# Stepwise substitutions in a minibinder against GTP pyrophosphokinase

Target, GTP pyrophosphokinase: MSDAPPLYSDRLESASRFAAVAHQGQVRRSSETPYFQHVAAVAGILERAGFAEDVVIAGLLHDVVEDTPTTLDEVSRSFGPEVARLVGFCSEVKLDASGRKRPWIDRKTDHLAALADAPVEARAVILADKLHNLAAIAHDLARGVDVWAAFHADREQVLWYYEASLRVCGEGDPRLERLALACRAVLESLD

Starting binder, 65 residues: MLYTILLIIRAFVYYQGPSLSPEEKREYVKEAFEEYWKAFNYLDGDPELEEEFREALEAALEQIS

Predicted complex (target, then binder):
């Protein structure tokens, strides 16, 4: 029929079901849409940007360790060590040694530092994640929604974080160029 | 790719909203697709791909009963 790659994959089906179950009941803070929709969008962005299936699956799963009881060991057993490695780069450390939640700025600063050594594939997942979030912010602002009230950090801190993420993740490899340019365009549209 | 996004949205409908009415499921799918498409337009804004997205969305909505 077609010389194009198959549209369906058992691994991708398994990953989408895993993510849908893991994020069940979770909503995005700013729009109250189901959280699974965000990770699905990230996966779709990565696929369109030309990344391999392991990267697309990492996009689907990029928040399961951070936001659900799922462990990296579970991800590795179910989807392989490369997917788990990429998800690990996407997961920030939320608690200090005493089990207390760390301040927002410390979590973001430390995660950005860890990403400086990240492989291109992990940086792509981060950029796709930011692209979806930025586009959603831009569209809600254009519609008169008070987007900034939904964040724990003020507007300047949020924009700093997106700018820093793009700077850390978006340079040095031509495979990232489409994602980095898209993120930059949205950021510039915000101010 | 579009089939990937359709598969993922169908998995959401099946696993995330078992108690939702068919109309509620359709609204969640529409909202998800529109949010994804907003992000995708910044990536490359391909009109031929938009048509494929809209066709895929309609196919997904028809499968909700």

The site was largely helical. The binder's first helix lay against target Ser16, Ala20, Phe36 and Ala40. Its second helix ran past target Gln37 and His132 toward Arg48, Arg178 and Leu179, and binder Asp44 formed salt bridges with those arginines. All structures and binding effects described here were predicted by computation, not measured.

## Step 1. Ile8Arg, Ile9Val, Tyr36Asn

Binder Ile8 had packed against target Ser16, Phe36, Ala40 and Leu60, and Tyr36 against target Ala41 and Gly44, while Ile9 had no regular partner. According to the prediction, these substitutions made the binder worse at holding the target, so the starting design remained the incumbent, the best so far.

The variant could not be placed reliably. A charge in a mostly nonpolar patch and the loss of an aromatic ring were both plausible causes.

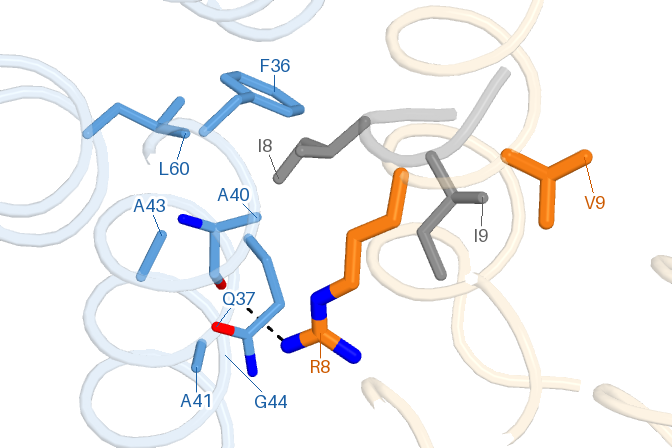
Ile8Arg and Ile9Val near target Phe36, Ala40 and Leu60, with old side chains gray, new ones orange and target residues blue. The close-ups each come from a single predicted structure, whose polar contacts are dashed; some don't hold up in repeat predictions, and the text doesn't count them.

## Step 2. Ala11Ile, Ala32Leu, Phe40Leu

Binder Ala11, Ala32 and Phe40 had touched target Ser16, Gln37 and Arg48, respectively. The model said the substitutions left the interface about as strong, and the incumbent stayed.

Each position kept its partner, Ile11 also reached target Phe36, and binder Glu34 met target His139. Binder Tyr15 and Gln16 lost their hydrogen bonds, possibly offsetting the added packing.

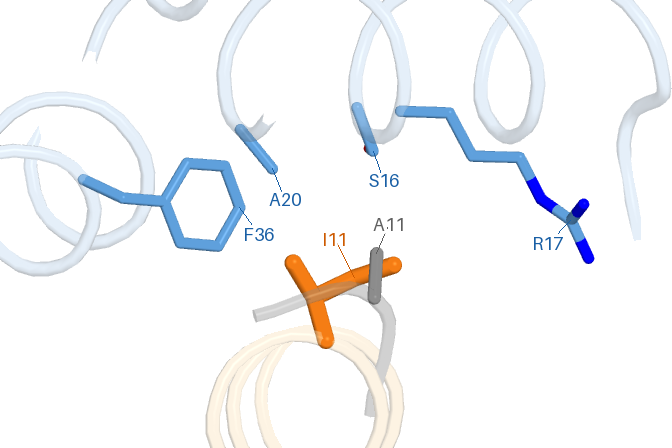
Ala11Ile beside target Ser16 and Phe36.

## Step 3. Gln16Asn

In the first helix, binder Gln16 had hydrogen-bonded to the backbone of target Ala20 and rested against Ala20, Gln24 and Phe36. With Gln16Asn, the modelled hold on the target was essentially unchanged, and the substitution was not kept.

The shorter amide retained only the packing on Ala20, suggesting that the hydrogen bond contributed little.

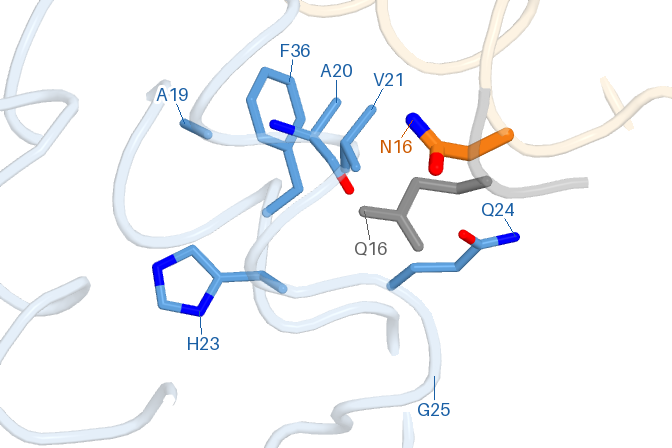
Gln16Asn near target Ala20, Gln24 and Phe36.

## Step 4. Leu43Ile

Binder Leu43, late in the second helix, had nestled among target Arg48, Arg178 and Leu179. Against the target, Leu43Ile made for a worse predicted binder and was dropped.

No dependable binding mode emerged. Isoleucine matches leucine in size but branches closer to the backbone, so shape probably mattered here.

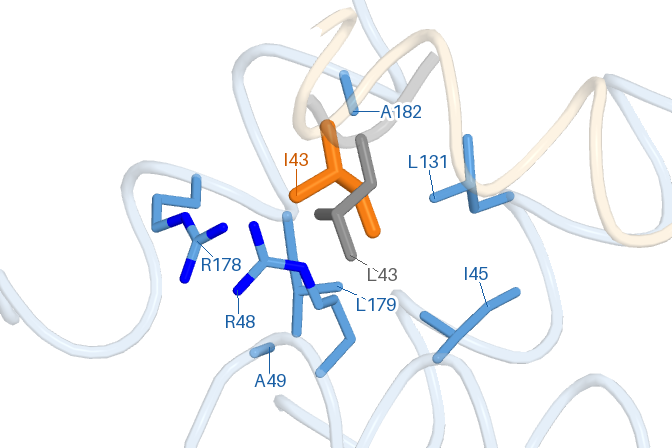
Leu43Ile among target Arg48, Arg178 and Leu179.

## Step 5. Ile9Val

Binder Ile9, in the first helix, had made no lasting target contact. With the binder carrying Ile9Val alone, its computed affinity held roughly steady, and the incumbent stood.

Val9 also stayed off the target, although binder Glu35 gained a hydrogen bond to target Gln37. This pointed to Ile8Arg, Tyr36Asn or both as the source of the loss in step 1.

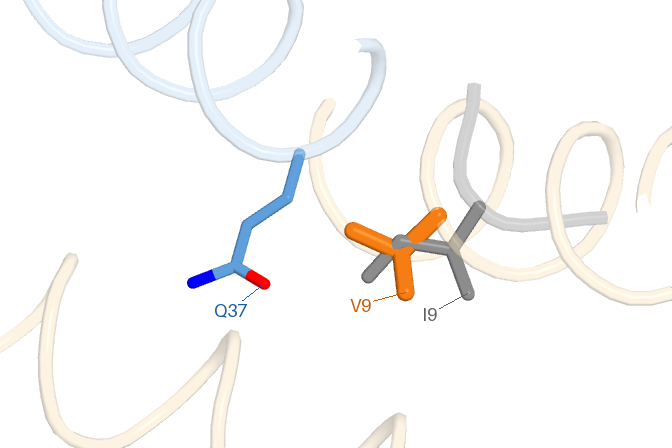
Ile9Val shown with target Gln37.

## Step 6. Glu31His, Tyr42Val

In the second helix, binder Glu31 had grazed target Thr33, and Tyr42 had covered target Ala135 and Val186. The predicted consequence of the pair was weakened binding, and neither was retained.

The variant's placement was uncertain. Valine may have been too short to replace the ring, but its effect was not separated from that of Glu31His.

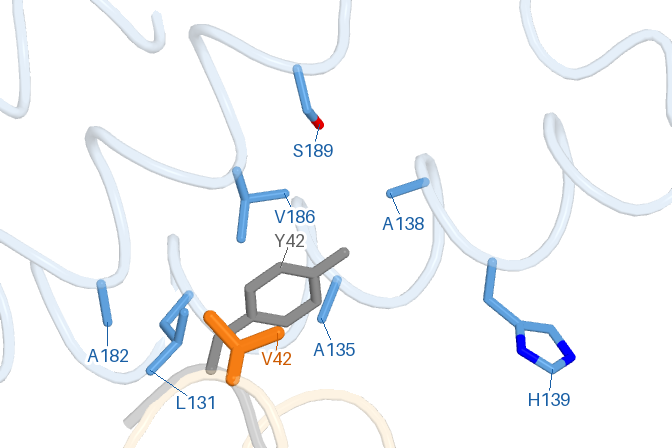
Tyr42Val near target Ala135 and Val186.

## Step 7. Ile8Leu, Ala32Thr, Tyr42Phe

Binder Ile8 had occupied the patch around target Phe36, Ala32 had faced target Gln37, and Tyr42 had lain on target Ala135 and Val186. According to the prediction, the substitutions left the binder worse at holding the target, and they were discarded.

Without trustworthy new contacts, the loss could not be assigned to altered branching at 8, added bulk at 32 or the missing hydroxyl at 42.

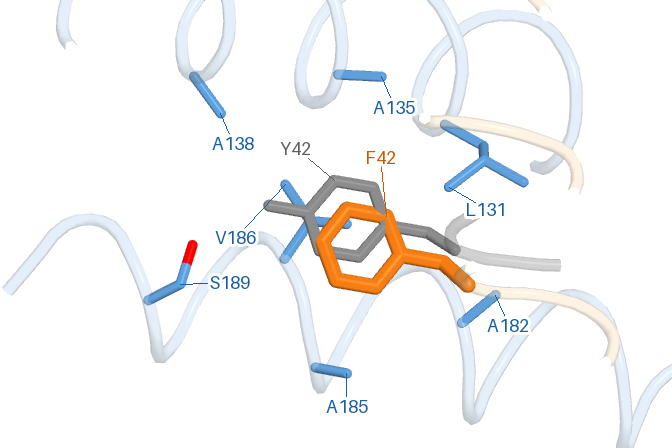
Tyr42Phe beside target Ala135, Ala182 and Val186.

## Step 8. Leu7Val, Leu43Val

Binder Leu7 had brushed target Tyr8, Glu13 and Ser16, whereas Leu43 had packed against target Arg48, Arg178 and Leu179. The model said the pair greatly weakened the interface, so the incumbent stayed.

The complex was poorly defined. Valine shares isoleucine's early branching and is smaller, so a poor fit at 43 would agree with step 4, though Leu7Val may have contributed.

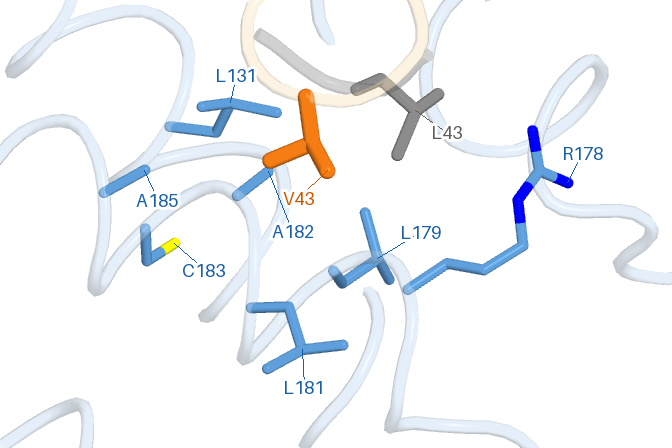
Leu43Val near target Arg178, Leu179 and Ala182, with the variant laid onto the earlier design's pose.

## Step 9. Asp46Ile

Binder Asp46 sat in the loop after the second helix, without consistent target contact. When the binder carried Asp46Ile, its predicted affinity fell, and the substitution was dropped.

The model gave no reliable arrangement, and contacts did not explain the loss. Aspartate often suits turns, so isoleucine may have disturbed the loop.

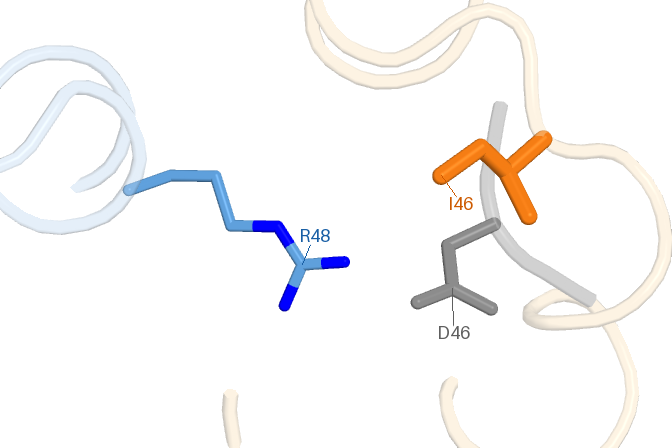
Asp46Ile shown with target Arg48.

## Step 10. Gln16Ser, Leu43Ile

Binder Gln16 had bonded to the backbone of target Ala20, and Leu43 had filled the pocket beside target Leu179. The computed consequence was much weaker binding, and the pair was rejected.

The binding geometry was unresolved. The loss exceeded that from Leu43Ile alone, suggesting that serine at 16 added a cost, at least in this combination.

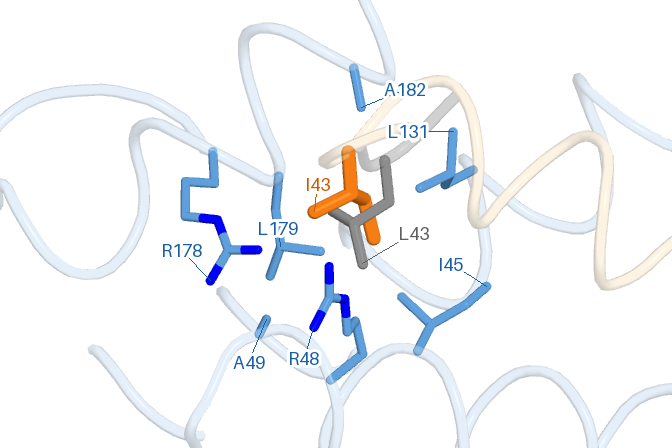
Leu43Ile beside target Arg48, Ala49 and Leu179.

## Step 11. Tyr15Gln

Binder Tyr15 had hydrogen-bonded to target Arg17 and lain across Arg17, Ala20 and Val21. With Tyr15Gln, the predicted hold on the target loosened, so tyrosine stayed.

New contacts could not be read with confidence. Glutamine can form hydrogen bonds, but probably could not replace the ring's broad packing surface.

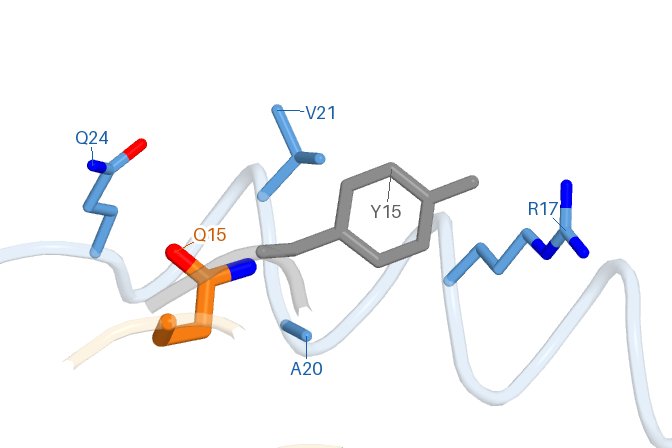
Tyr15Gln near target Arg17, Ala20 and Val21.

## Step 12. Phe40Ile

Binder Phe40, in the second helix, had leaned on target Arg48. Against the target, Phe40Ile made for a better predicted binder, which became the incumbent.

Ile40 kept that contact and added target Ile45. Its branch near the backbone may have suited this nonpolar neighbour, which leucine had not reached in the combination tried in step 2.

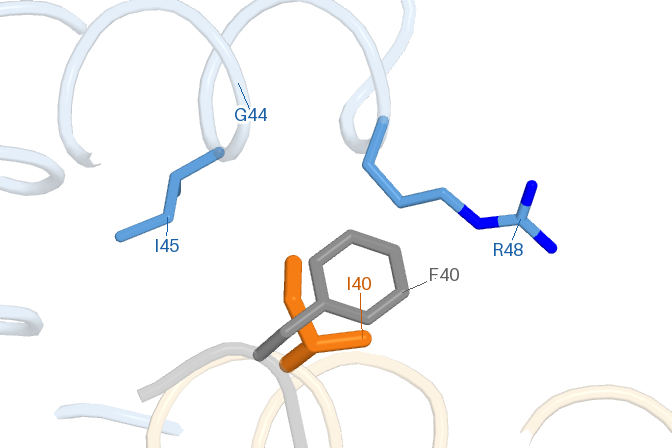
Phe40Ile beside target Gly44, Ile45 and Arg48.

## Step 13. Tyr3Ile, Arg10Tyr

In the new incumbent, binder Tyr3 had skimmed target Leu7, and Arg10 had formed a salt bridge with target Glu13. According to the prediction, the pair made the binder scarcely better or worse at holding the target, and it was not adopted.

Neither new residue engaged the target consistently, so the salt bridge appeared dispensable.

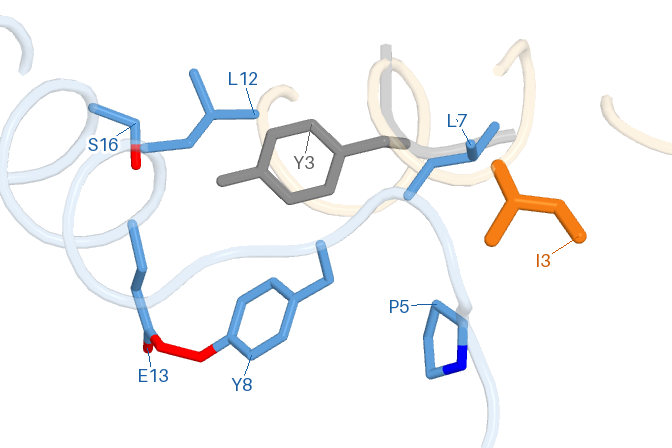
Tyr3Ile near target Leu7 and Tyr8.

## Step 14. Thr4Val, Arg10Met, Lys38Ala

Binder Thr4 had lightly touched target Glu47, Arg10 had paired with target Glu13, and Lys38 had lain along target Ala135, Ala138 and His139. The model said the substitutions strengthened the interface, and all three joined Phe40Ile in the incumbent.

Val4 packed against target Leu7 and Glu47, while Met10 had no stable partner and Ala38 made only glancing contact. Binder Ile5 gained contact with target Gly44, and binder Phe53 with target Arg48. Trading a hydroxyl for a methyl at 4 may have improved packing, but no substitution could be credited individually.

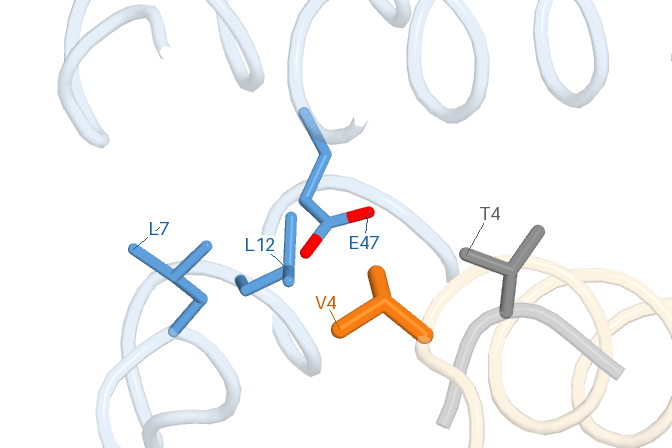
Thr4Val near target Leu7, Leu12 and Glu47, with the old binder laid onto the new pose.

## Step 15. Glu34Asp, Glu35Asp

Midway along the second helix, binder Glu34 had lacked a steady partner, and Glu35 had only brushed target Arg28, Gln37 and His132. With both shortened, the modelled hold tightened, and this variant became the incumbent.

Asp35 formed a salt bridge with target Arg28 and hydrogen bonds with Gln37 and His132. Asp34 stayed off the target, and binder Ala39 lost contact with target Leu131. The shorter acid at 35 plausibly fitted this polar cluster better, although it was never tested alone.

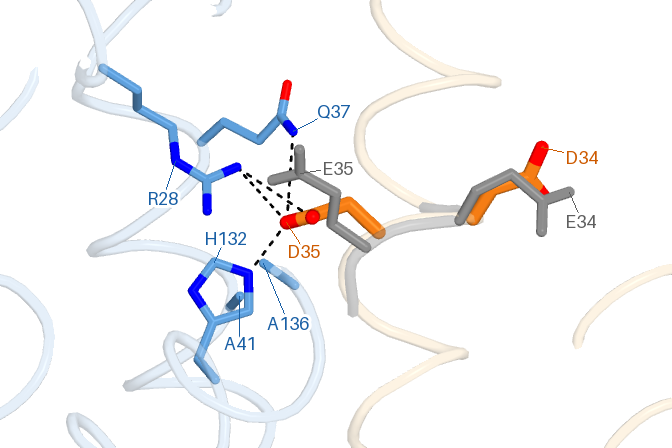
Glu35Asp and Glu34Asp with target Arg28, Gln37 and His132.

## Step 16. Ile8Leu, Tyr36Trp, Ala38Phe

Binder Ile8 had contacted target Phe36, Ala40 and Leu60, Tyr36 had covered target Ala41, Gly44 and Ile45, and Ala38 had grazed target Ala135. Against the target, the substitutions made for a roughly unchanged binder in the prediction and were not kept.

Leu8 lost target Phe36, Trp36 exchanged target Ile45 for Arg48, and Phe38 spread over target Ala135, Ala138 and His139. Binder Asp35 and Ala39 lost packing while Val4 gained some, so gains and losses may have cancelled.

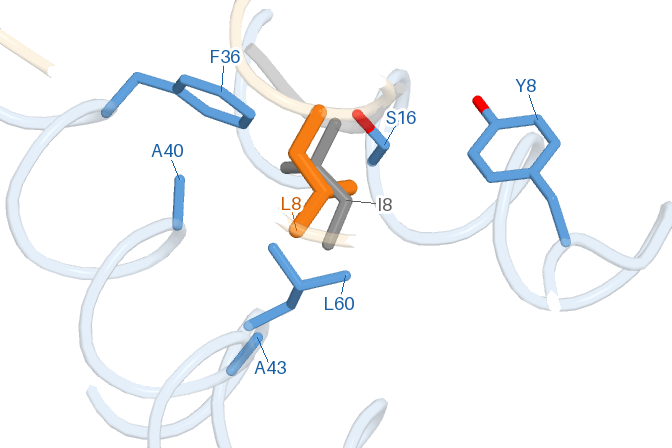
Ile8Leu among target Phe36, Ala40 and Leu60.

## Step 17. Ala11Val

Binder Ala11 had made slight contact with target Tyr8 and Ser16. When the binder carried Ala11Val, its expected affinity fell, and the incumbent stood.

Val11 pressed against target Ser16 and Arg17, binder Val4 reached target Leu12, and binder Tyr36 hydrogen-bonded to the backbone of target Gly44. These gains did not explain the decline. Nor was bulk alone a convincing reason, since isoleucine had been tolerated here alongside other substitutions in step 2.

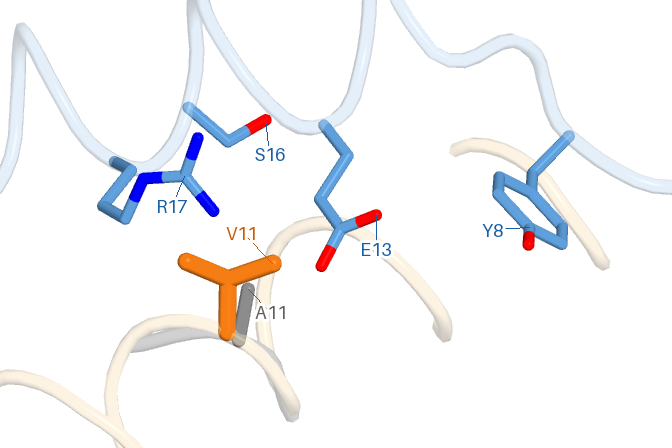
Ala11Val beside target Tyr8, Ser16 and Arg17.

## Step 18. Ala11Val, Ala38Phe

Binder Ala11 had just reached target Tyr8 and Ser16, as Ala38 had target Ala135. The predicted consequence of enlarging both was sharply weakened binding, and neither was kept.

The variant had no well-defined position on the target. Phe38 had been tolerated in step 16, so its effect probably depended on the accompanying substitutions.

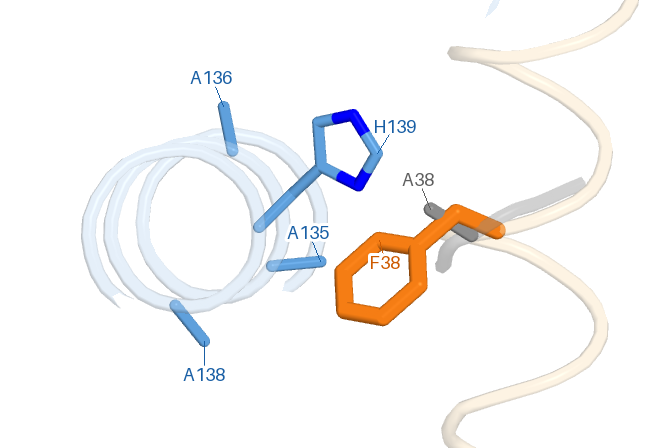
Ala38Phe near target Ala135, Ala138 and His139, with the variant laid onto the earlier design's pose.

## The best design and what the target favored

Best design, from step 15: MLYVILLIIMAFVYYQGPSLSPEEKREYVKEAFDDYWAAINYLDGDPELEEEFREALEAALEQIS

It carried Thr4Val, Arg10Met, Glu34Asp, Glu35Asp, Lys38Ala and Phe40Ile. Its predicted binding was far better than the starting design's, and its interface was modelled with confidence.

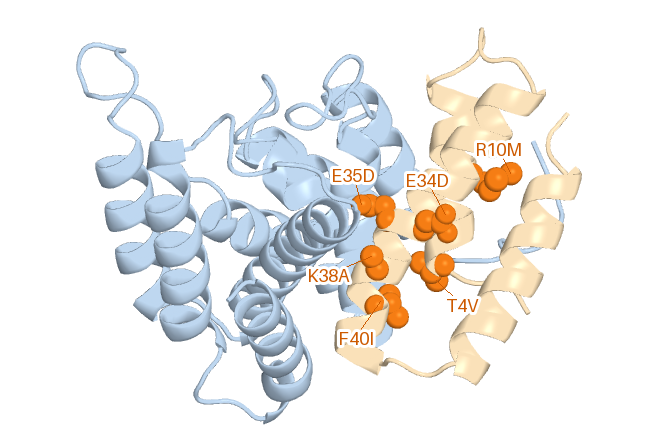
The final complex, with the target pale blue, the binder pale orange and side chains that differ from the start as orange spheres.

On the binder's first helix, the predictions favored nonpolar Ile8 and Phe12 around target Phe36, and Tyr15 against target Arg17. On the second, they favored an aromatic ring at 36 over target Ala41 and Gly44, isoleucine at 40 against target Ile45, tyrosine at 42 across target Ala135 and Val186, and leucine at 43 beside target Leu179. In the preferred design, short acids met the target's positive charges: binder Asp35 at target Arg28, and binder Asp44 at target Arg48 and Arg178. Binder Val4, Met10 and Ala38 were favored as a group.

The predictions disfavored early branching at binder position 43, glutamine at 15, valine at 11 and isoleucine at loop position 46. Arginine at 8, asparagine at 36 and replacements for Tyr42 also looked best avoided, though that evidence came only from combined substitutions.